Editing an antibody Fv against the VWFC domain of rat intestinal mucin-like protein

The starting design is an antibody Fv that lies across strands and loops of its target, the VWFC domain of rat intestinal mucin-like protein. All structures and changes in binding described here come from calculation, not from experiment.

Target sequence: CGCVGPDNVPREFGEHFEFDCKDCVCLEGGSGIVCQPKKCARGNLTTCEEDGTYLVVEADPDDKCCNTTSCK

Starting design: VH: EVQLVQSGAEVKKPGASVKVSCKASGYRFKVYKIHWVRQAPGQGLEWIGYIDPFSGKPTYRRKFQGRVTMTADTSTSTVYMELSSLRSEDTAVYYCARPEYIDGREVGFVYWGQGTLVTVSS VL: DVQVTQSPSSLSASVGDRVTITCRSSQSLLMDGEYNALSWYLHKPGKAPQLLIYEASNRLSGVPDRFSGSGSGTDFTLTISSLQPEDFATYYCQQDYTVPETFGQGTKVEIK

Predicted structure:
């Protein structure tokens, strides 16, 4: 009782998991596994507010699917 | 049909705690996160956090960290939100809310409880 | 945290007017180049909020087609093409691009 997704791992209804840097959940009612882009714990800056600073993008050491952004 | 039914209004003194319940029906309780949102008089909507009933793990807005506790009771399909060390600015209507999935993505809060007024007064 | 800011805070309009409310985000809400994590809600006193628009421009089933959303990235707009008496309410934008999810301050729309 549950879902089998693209990774062929059985999942229970309501189980969240990560696959290919997507947030996935096993839904009931025939929907199966649904996935959406991962929401990273920190937002991604696209611009820096302070004059003379510039955007620095680095890999998140705690999550390979996410970046951290900062202004330096 | 999906329904979220909340516990009744509460009046509390500063420094007390309040525990609001949200009973879910009409869907598989463990499949959807339950969020909490409040509105103080004359103010806008403020997101508090959510709980994942599958894992039992909550996520809280930093402002409430240390004062809020969310729990889920799968045997009764009920989520609880407890707010401690109450202040007058915690006077608000508290809502539980559930997202939906459309075209494989989580969309905003389609289902809401009726709201619970919590009044904090001396 | 991602901030979303609405404009104006309030407005008055007549039945039949075109009403425009803006929402600006402190950072882009565009997820993987595919969709904007921005929703619009209607809220009337004594009732729970009601979702109108999700992913910036998609109307939820049952929402009248006079409501439309547009914009991408940091700038978003809710438009009511022909204001009706039942549309007086406070409107909120909300981002769910990152945790914590945040709402705008609200725009109160009053019917003259």
């Amino acid at each position: 009782c549950g879902c089998v997704g693209p990774d062929n791992v059985p999942r229970e209804f309501g189980e969240h998991f990560e696959f290919d840097c997507k947030d996935c959940v096993c839904l009931e009612g025939g929907s199966g596994i649904v996935c959406q882009p991962k929401k990273c714990a920190r937002g991604n800056l696209t611009t820096c507010e302070e004059d003379g600073t510039y955007l620095v993008v680095e890999a998140d050491p705690d999550d390979k699917c996410c970046n951290t952004t900062s202004c330096k | 049909e999906v329904q979220l039914v909340q516990s009744g209004a509460e009046v509390k003194k500063p420094g007390a705690s309040v525990k609001v319940s949200c009973k879910a029906s009409g869907y598989r309780f463990k499949v959807y996160k339950i969020h909490w949102v409040r509105q103080a008089p004359g103010q806008g909507l403020e997101w508090i956090g959510y709980i994942d009933p599958f894992s039992g793990k909550p996520t809280y807005r930093r402002k409430f960290q240390g004062r809020v506790t969310m729990t889920a009771d799968t045997s009764t399909s009920t989520v609880y939100m407890e707010l401690s060390s109450l202040r007058s600015e915690d006077t608000a209507v508290y809502y539980c809310a559930r997202p939906e999935y459309i075209d494989g993505r989580e969309v905003g809060f389609v289902y809401w409880g009726q709201g619970t007024l919590v009044t904090v007064s001396s | 945290d991602v901030q979303v800011t609405q404009s104006p805070s309030s407005l008055s309009a007549s039945v039949g007017d075109r009403v425009t409310i803006t929402c600006r985000s402190s950072q882009s809400l565009l997820m993987d180049g595919e969709y904007n994590a921005l929703s619009w809600y209607l809220h009337k006193p004594g009732k729970a909020p009601q979702l109108l628009i999700y992913e910036a421009s998609n109307r939820l089933s049952g929402v009248p087609d006079r409501f439309s959303g547009s914009g991408s990235g940091t700038d978003f707009t809710l438009t009511i093409s022909s204001l009706q008496p039942e549309d007086f309410a406070t409107y909120y934008c909300q981002q769910d691009y990152t945790v914590p999810e945040t709402f705008g301050q609200g725009t109160k729309v009053e019917i003259k």

Numbering is sequential along each chain, and binder residues always carry VH or VL. At one end of the site, VH Arg28, Val31, Lys33 and Phe54 cover the target stretch from Glu12 to His16, with VH Arg28 also reaching target Glu28. VH Tyr101 rests on target Val25, Leu27 and Val34, while VH Arg105 and Glu106 meet target Gln36. The VL loops follow the target onward from Gln36, past Pro37 and Lys39, to the loop around Asn44.

The first variant combines VH D52N with VL D96W and Y97G. VH Asp52 grazes target His16, VL Asp96 holds target Lys39 through a salt bridge and a backbone hydrogen bond, and VL Tyr97 hydrogen-bonds to target Asn44. Predicted binding is reduced relative to the parent, meaning the best design so far. No reliable pose emerges, so the loss of polar contacts is only a possible cause.

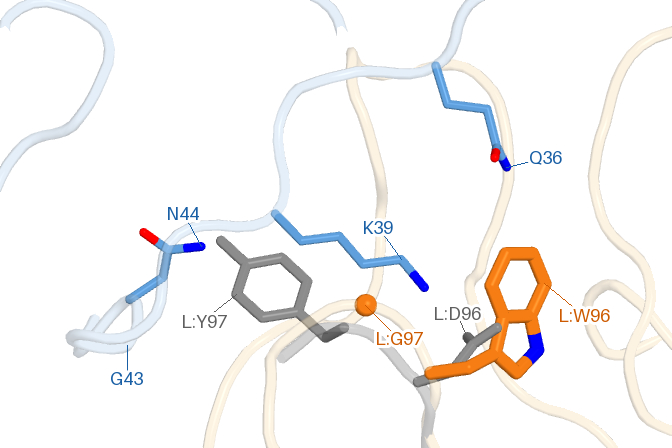
VL D96W and Y97G are shown near target Gln36, Lys39, Gly43 and Asn44, with old side chains gray, new ones orange and target residues blue. Only one of the repeated predictions is pictured each time, with dashes for its possible hydrogen bonds; the text counts only contacts that most of the models share.

VL D96Y and Y97H change the same partners of target Lys39 and Asn44, while VH G104T replaces a glycine that skims target Val34, Cys35 and Gln36. The calculation disfavors this variant. Its geometry is uncertain, though two setbacks involving the same pair of VL positions suggest that at least one of them matters.

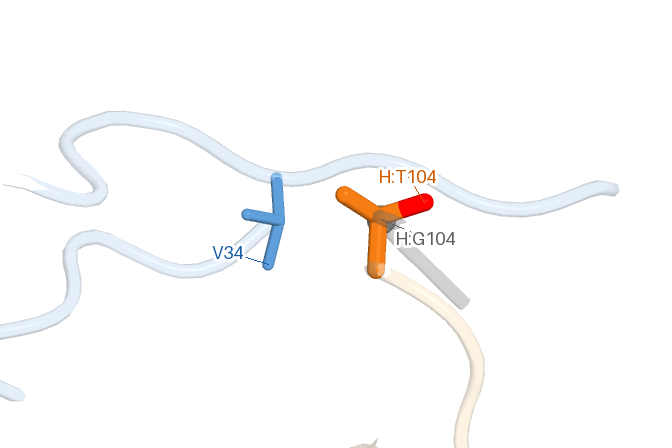
VH G104T is shown beside target Val34.

The next variant carries VH R28T and R105L with VL M31R. VH Arg28 lies against target Phe13 and pairs with target Glu28, VH Arg105 contacts target Gln36, and VL Met31 spans target Pro37 and Lys39. Predicted binding is essentially unchanged, and the parent stays. Without a dependable structure, harmless edits cannot be told from edits that offset one another.

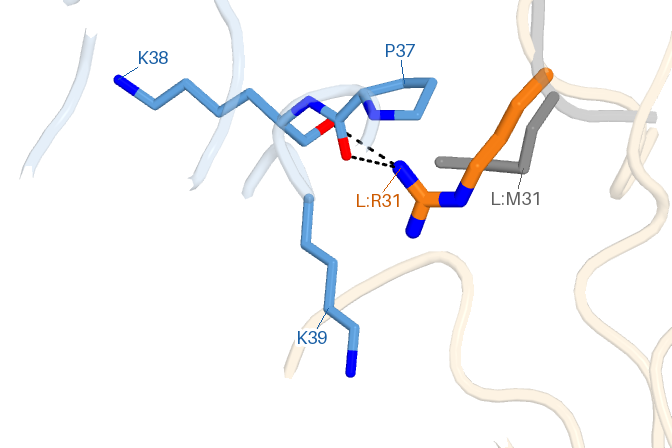
VL M31R is shown with target Pro37, Lys38 and Lys39.

VH K33D reverses the charge of a lysine that leans on target His16. Computed binding holds about level. The aspartate cannot be placed with confidence, but the result suggests that a positive charge here contributes little.

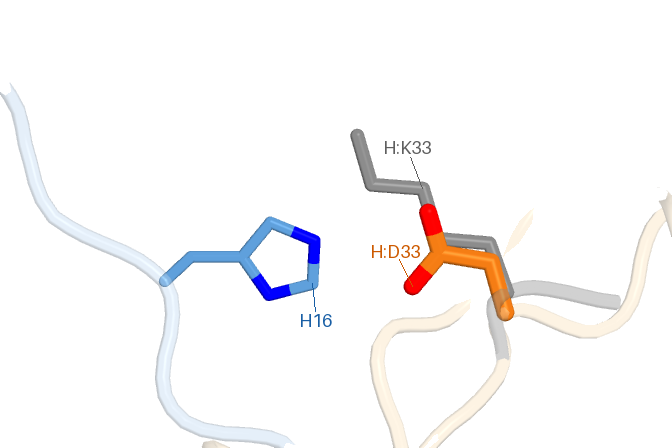
VH K33D is shown next to target His16.

VH K33Q and G104A are joined by VL D96R, altering the lysine on target His16, the glycine near target Val34 and the aspartate paired with target Lys39. The calculation has no clear preference between variant and parent, and gives no trustworthy pose. Arginine cannot form a salt bridge with lysine, so loss of that bridge alone seems insufficient to explain the earlier setbacks.

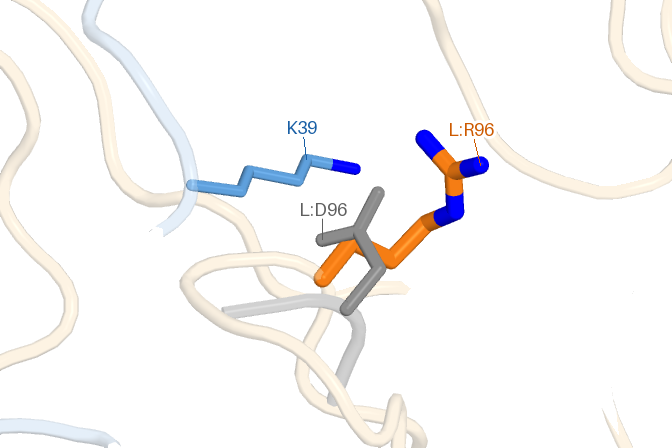
VL D96R is shown with target Lys39.

VH V31L lengthens a side chain that sits against target Phe13 and Gly14. Predicted binding stays much the same. The extra carbon appears to be tolerated without benefit, although its placement is unresolved.

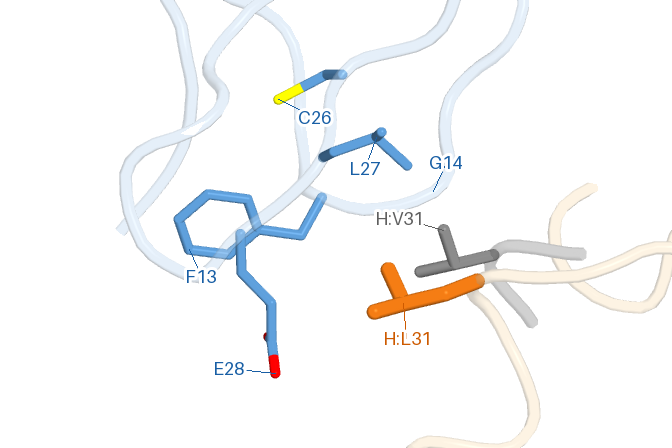
VH V31L is shown among target Phe13, Gly14, Cys26, Leu27 and Glu28.

VL E34K reverses the charge of a glutamate that only brushes target Pro37. The edit is neither favored nor disfavored. The new pose is uncertain, but such indifference fits a residue with no charged partner on the target in this parent.

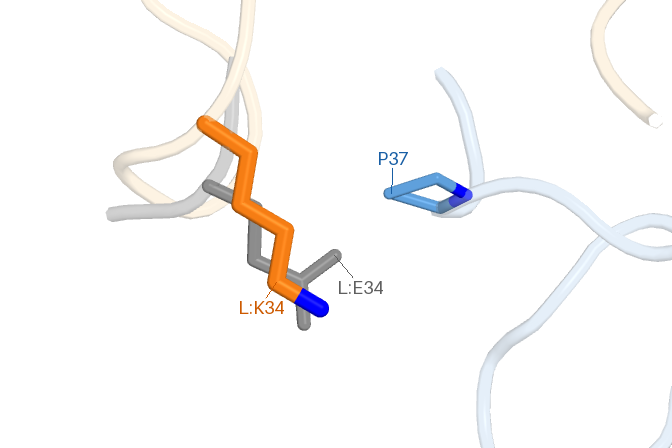
VL E34K is shown near target Pro37.

Another variant unites VH K30H and E106T with VL D32A. VH Lys30 grazes target Gly14, and VL Asp32 rests on target Pro37. VH Glu106 makes a backbone hydrogen bond to target Gln36 and a salt bridge to target Lys39. Computed binding hardly moves, so the starting design remains the parent. No firm pose is available, but threonine cannot keep the salt bridge, which may therefore be dispensable.

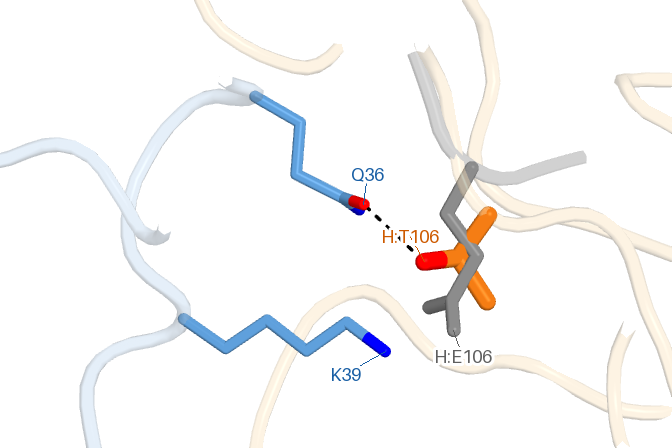
VH E106T is shown with target Gln36 and Lys39.

VH K33Y comes with VL D32G and G33N. The old lysine contacts target His16, the aspartate contacts target Pro37, and the glycine has no steady partner. This variant is predicted to strengthen binding and becomes the parent. VH Tyr33 lies against target His16, where an aromatic ring may suit the imidazole better than a flexible lysine does. VL Gly32 largely releases target Pro37, while VL Glu34 settles onto it and gains a salt bridge to target Lys22. VH Glu106 loses its bridge to target Lys39. Either the new ring or a rearranged VL loop could account for the gain.

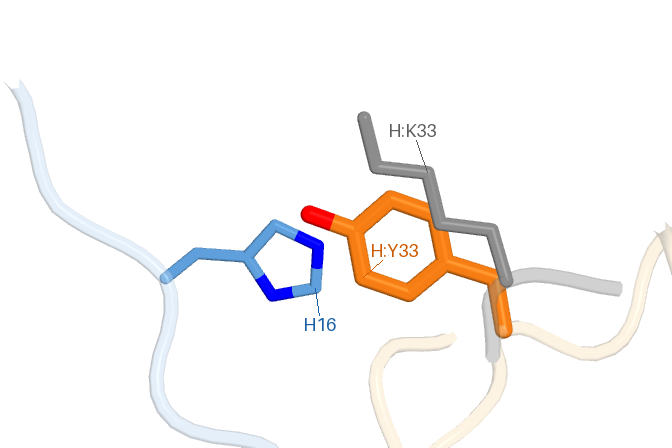
VH K33Y is shown beside target His16.

VL M31I puts a branched side chain in place of the methionine lying across target Pro37 and Lys39. Computed binding goes down, and the edit is dropped. Isoleucine keeps only the proline contact, VL Glu34 and Tyr35 lose their packing on that proline, and the bridge to target Lys22 disappears. New contacts from VL Asp1, Val2 and Ser26 to target Asn44 and Thr46 suggest a shifted pose. Since arginine here was tolerated in combination, length and flexibility may matter more than hydrophobicity.

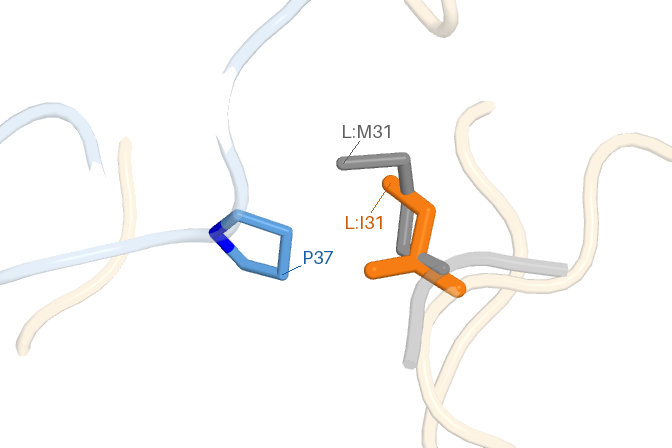
VL M31I is shown with target Pro37, the old binder superimposed on the new pose.

VH R28T returns, now with VH D103E and VL P100T. The arginine contacts target Phe13 and forms a salt bridge with target Glu28, whereas the other two residues have no steady target contact. Predicted binding is greatly improved, and all three edits are carried forward. VH Thr28 lies against target Glu28 and hydrogen-bonds to it, and VH Val31 now reaches it too. VL Val99 gains packing on target Lys39 and a backbone-to-backbone hydrogen bond with target Cys40. Removing the neighboring proline plausibly frees the VL backbone to make this bond. No edit is isolated, however, and VH R28T brought no net gain in its earlier combination.

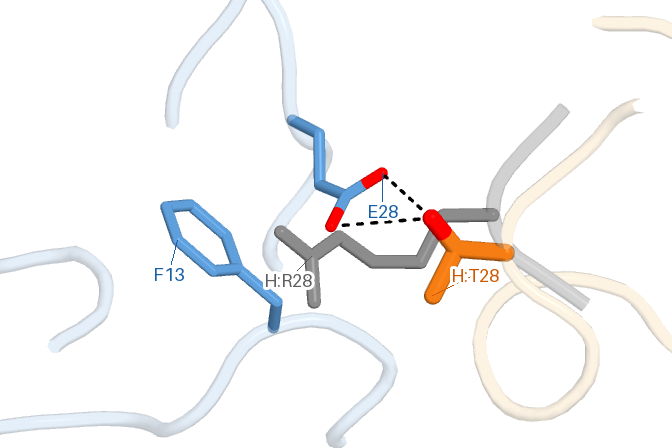
VH R28T is shown with target Phe13 and Glu28.

VH E100D shortens an acidic residue that has no lasting contact with the target. Predicted binding is about the same, so the parent is kept. VH Glu106 regains its bridge to target Lys39, while VH Tyr101 loses a hydrogen bond that it makes to target His16 in the parent. The two changes may cancel, or both may be minor.

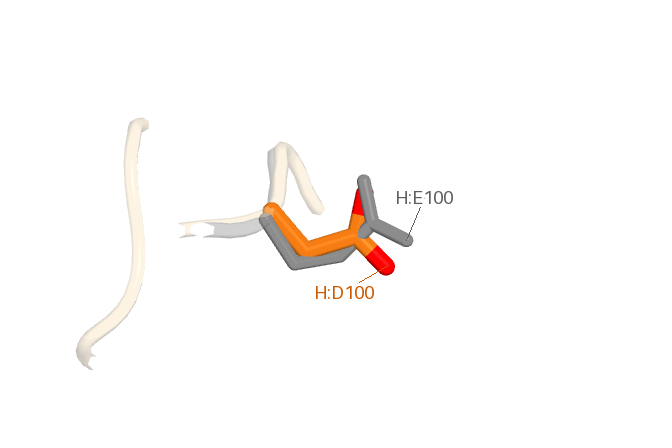
VH E100D is shown with no target residue close enough to draw.

VH V31S, Y33D and F54H alter one patch together. The valine touches target Phe13, Gly14 and Glu28, the tyrosine target His16, and the phenylalanine target Glu12, Gly14 and Glu15. The set is predicted to weaken binding and is discarded. VH His54 keeps some packing and hydrogen-bonds to target Glu12, but VH Ser31 and Asp33 scarcely reach their partners. VH Tyr101 loses its bond to target His16, and VL Asp96 its packing on target Lys39. Smaller, more polar side chains probably cover this surface less well.

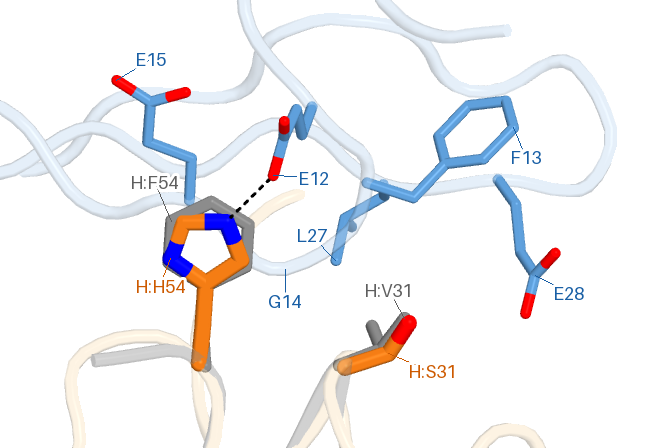
VH F54H and V31S are shown with target Glu12, Phe13, Gly14, Glu15, Leu27 and Glu28.

VH R105K exchanges the arginine on target Gln36 for another basic residue. The calculation finds little difference, and the parent stands. Lysine makes only glancing contact, and the bond from VH Tyr101 to target His16 is again lost, suggesting that neither interaction is decisive.

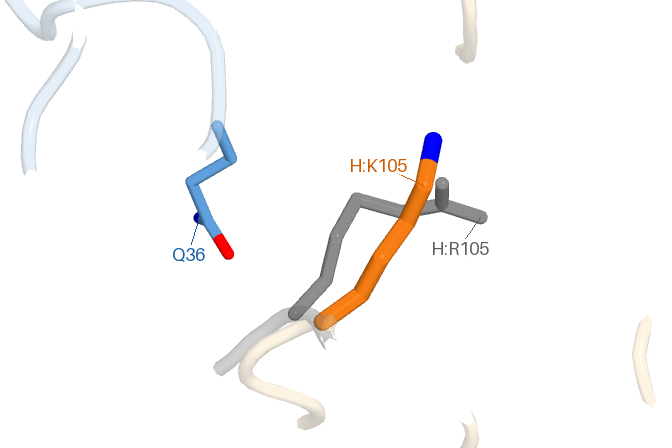
VH R105K is shown next to target Gln36.

VH F109G removes an aromatic side chain that makes no steady target contact. Computed binding goes up slightly, making this variant the parent. The glycine has no steady contact either, but VH Tyr33 gains a hydrogen bond to target His16, VH Phe54 reaches target Phe13, and VL Val99 packs against target Cys40. VL Asp96 loses its packing on target Lys39. The effect is presumably indirect, perhaps a small change in how the loops settle.

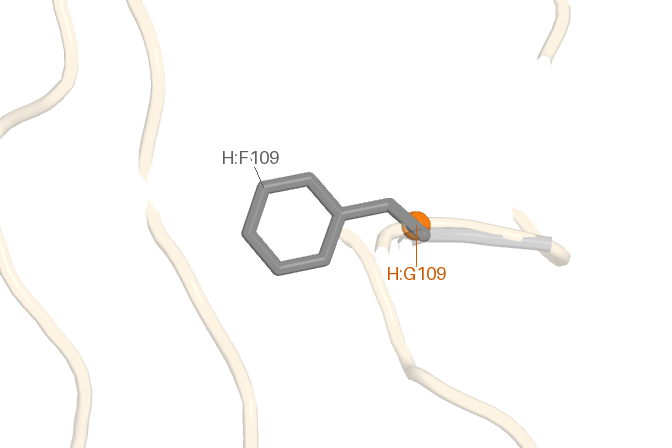
VH F109G is shown with no target residue within drawing range.

VH F54R and G104W are combined with VL T98D. The phenylalanine covers target Glu12 through Glu15, the glycine skims target Val34 through Gln36, and the threonine rests on target Arg42. The variant is disfavored by the calculation and set aside. VH Arg54 forms salt bridges with both glutamates, VH Trp104 meets target Val34, VL Asp98 stays on target Arg42, and VL gains contacts at target Asn44 and Thr46. However, VH Lys30 loses the parent's bridge to target Glu12, VH Val31 leaves target Glu28, and VH Tyr33 loses its hydrogen bond. The new charge pairs may simply displace existing interactions while sacrificing aromatic packing.

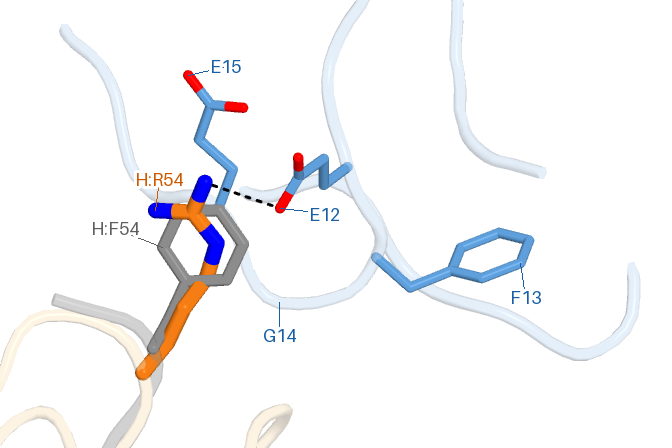
VH F54R is shown with target Glu12, Phe13, Gly14 and Glu15.

VH K30L and E106D accompany VL Q27L. The lysine pairs with target Glu12, and the glutamate has a backbone hydrogen bond to target Gln36. The glutamine lies on target Gly43 and Asn44, hydrogen-bonding to the latter's backbone. Predicted binding is reduced. VH Asp106 keeps its bond, but VH Leu30 merely grazes target Gly14, and VL Leu27 covers target Gly43 through Leu45 without a hydrogen bond. VL Thr98 gains contact with target Ala41, while VH Val31 leaves target Glu28, VH Phe54 leaves target Phe13, and the bridge to target Lys22 breaks. Replacing polar partners with leucines is a plausible cause.

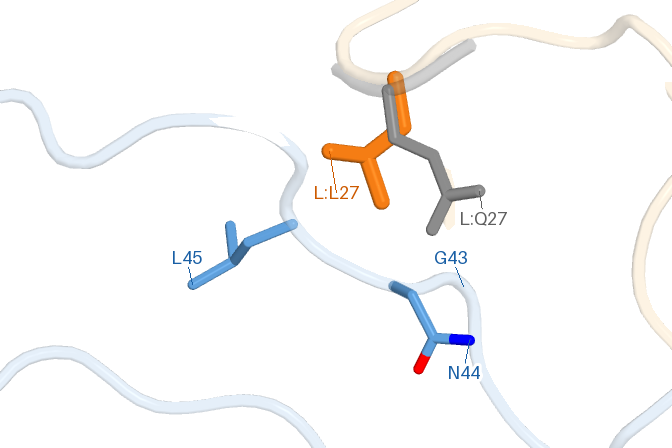
VL Q27L is shown with target Gly43, Asn44 and Leu45.

The best design overall carries VH R28T, K33Y, D103E and F109G with VL D32G, G33N and P100T. Its predicted binding is far better than that of the start, and its interface is modelled with moderate confidence.

Final design: VH: EVQLVQSGAEVKKPGASVKVSCKASGYTFKVYYIHWVRQAPGQGLEWIGYIDPFSGKPTYRRKFQGRVTMTADTSTSTVYMELSSLRSEDTAVYYCARPEYIEGREVGGVYWGQGTLVTVSS VL: DVQVTQSPSSLSASVGDRVTITCRSSQSLLMGNEYNALSWYLHKPGKAPQLLIYEASNRLSGVPDRFSGSGSGTDFTLTISSLQPEDFATYYCQQDYTVTETFGQGTKVEIK

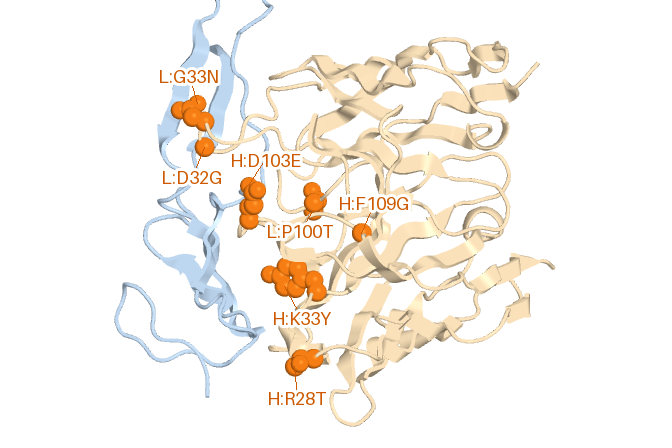
The whole final complex is shown with the target pale blue, the binder pale orange and side chains that differ from the start as orange spheres.

Over target Glu12 to His16, the predictions favor broad packing, with aromatic rings at VH 33 and 54 and an aliphatic residue at VH 31. Polar partners flank this patch, VH Thr28 for target Glu28 and VH Lys30 for target Glu12, while VH Tyr101 covers target Val25 and Leu27.

Along target Gln36 to Asn44, they favor a long, flexible side chain at VL 31, tyrosine at VL 35 and a hydrogen-bonding glutamine at VL 27. Backbone hydrogen bonds link VH Glu106, VL Asp96 and VL Val99 to target Gln36, Lys39 and Cys40, respectively, and an acid at VL 34 reaches target Lys22. Away from the contacts, glycine at VH 109 is slightly favored, and replacing proline at VL 100 may help.

The calculation disfavors isoleucine at VL 31. It also disfavors combinations that trade the VH packing residues for polar or charged ones, put leucines at VH 30 and VL 27, or pair an aromatic at VL 96 with loss of VL Tyr97. Most of these preferences rest on grouped edits, but together they suggest that close packing and backbone hydrogen bonds count for more on this target than additional salt bridges.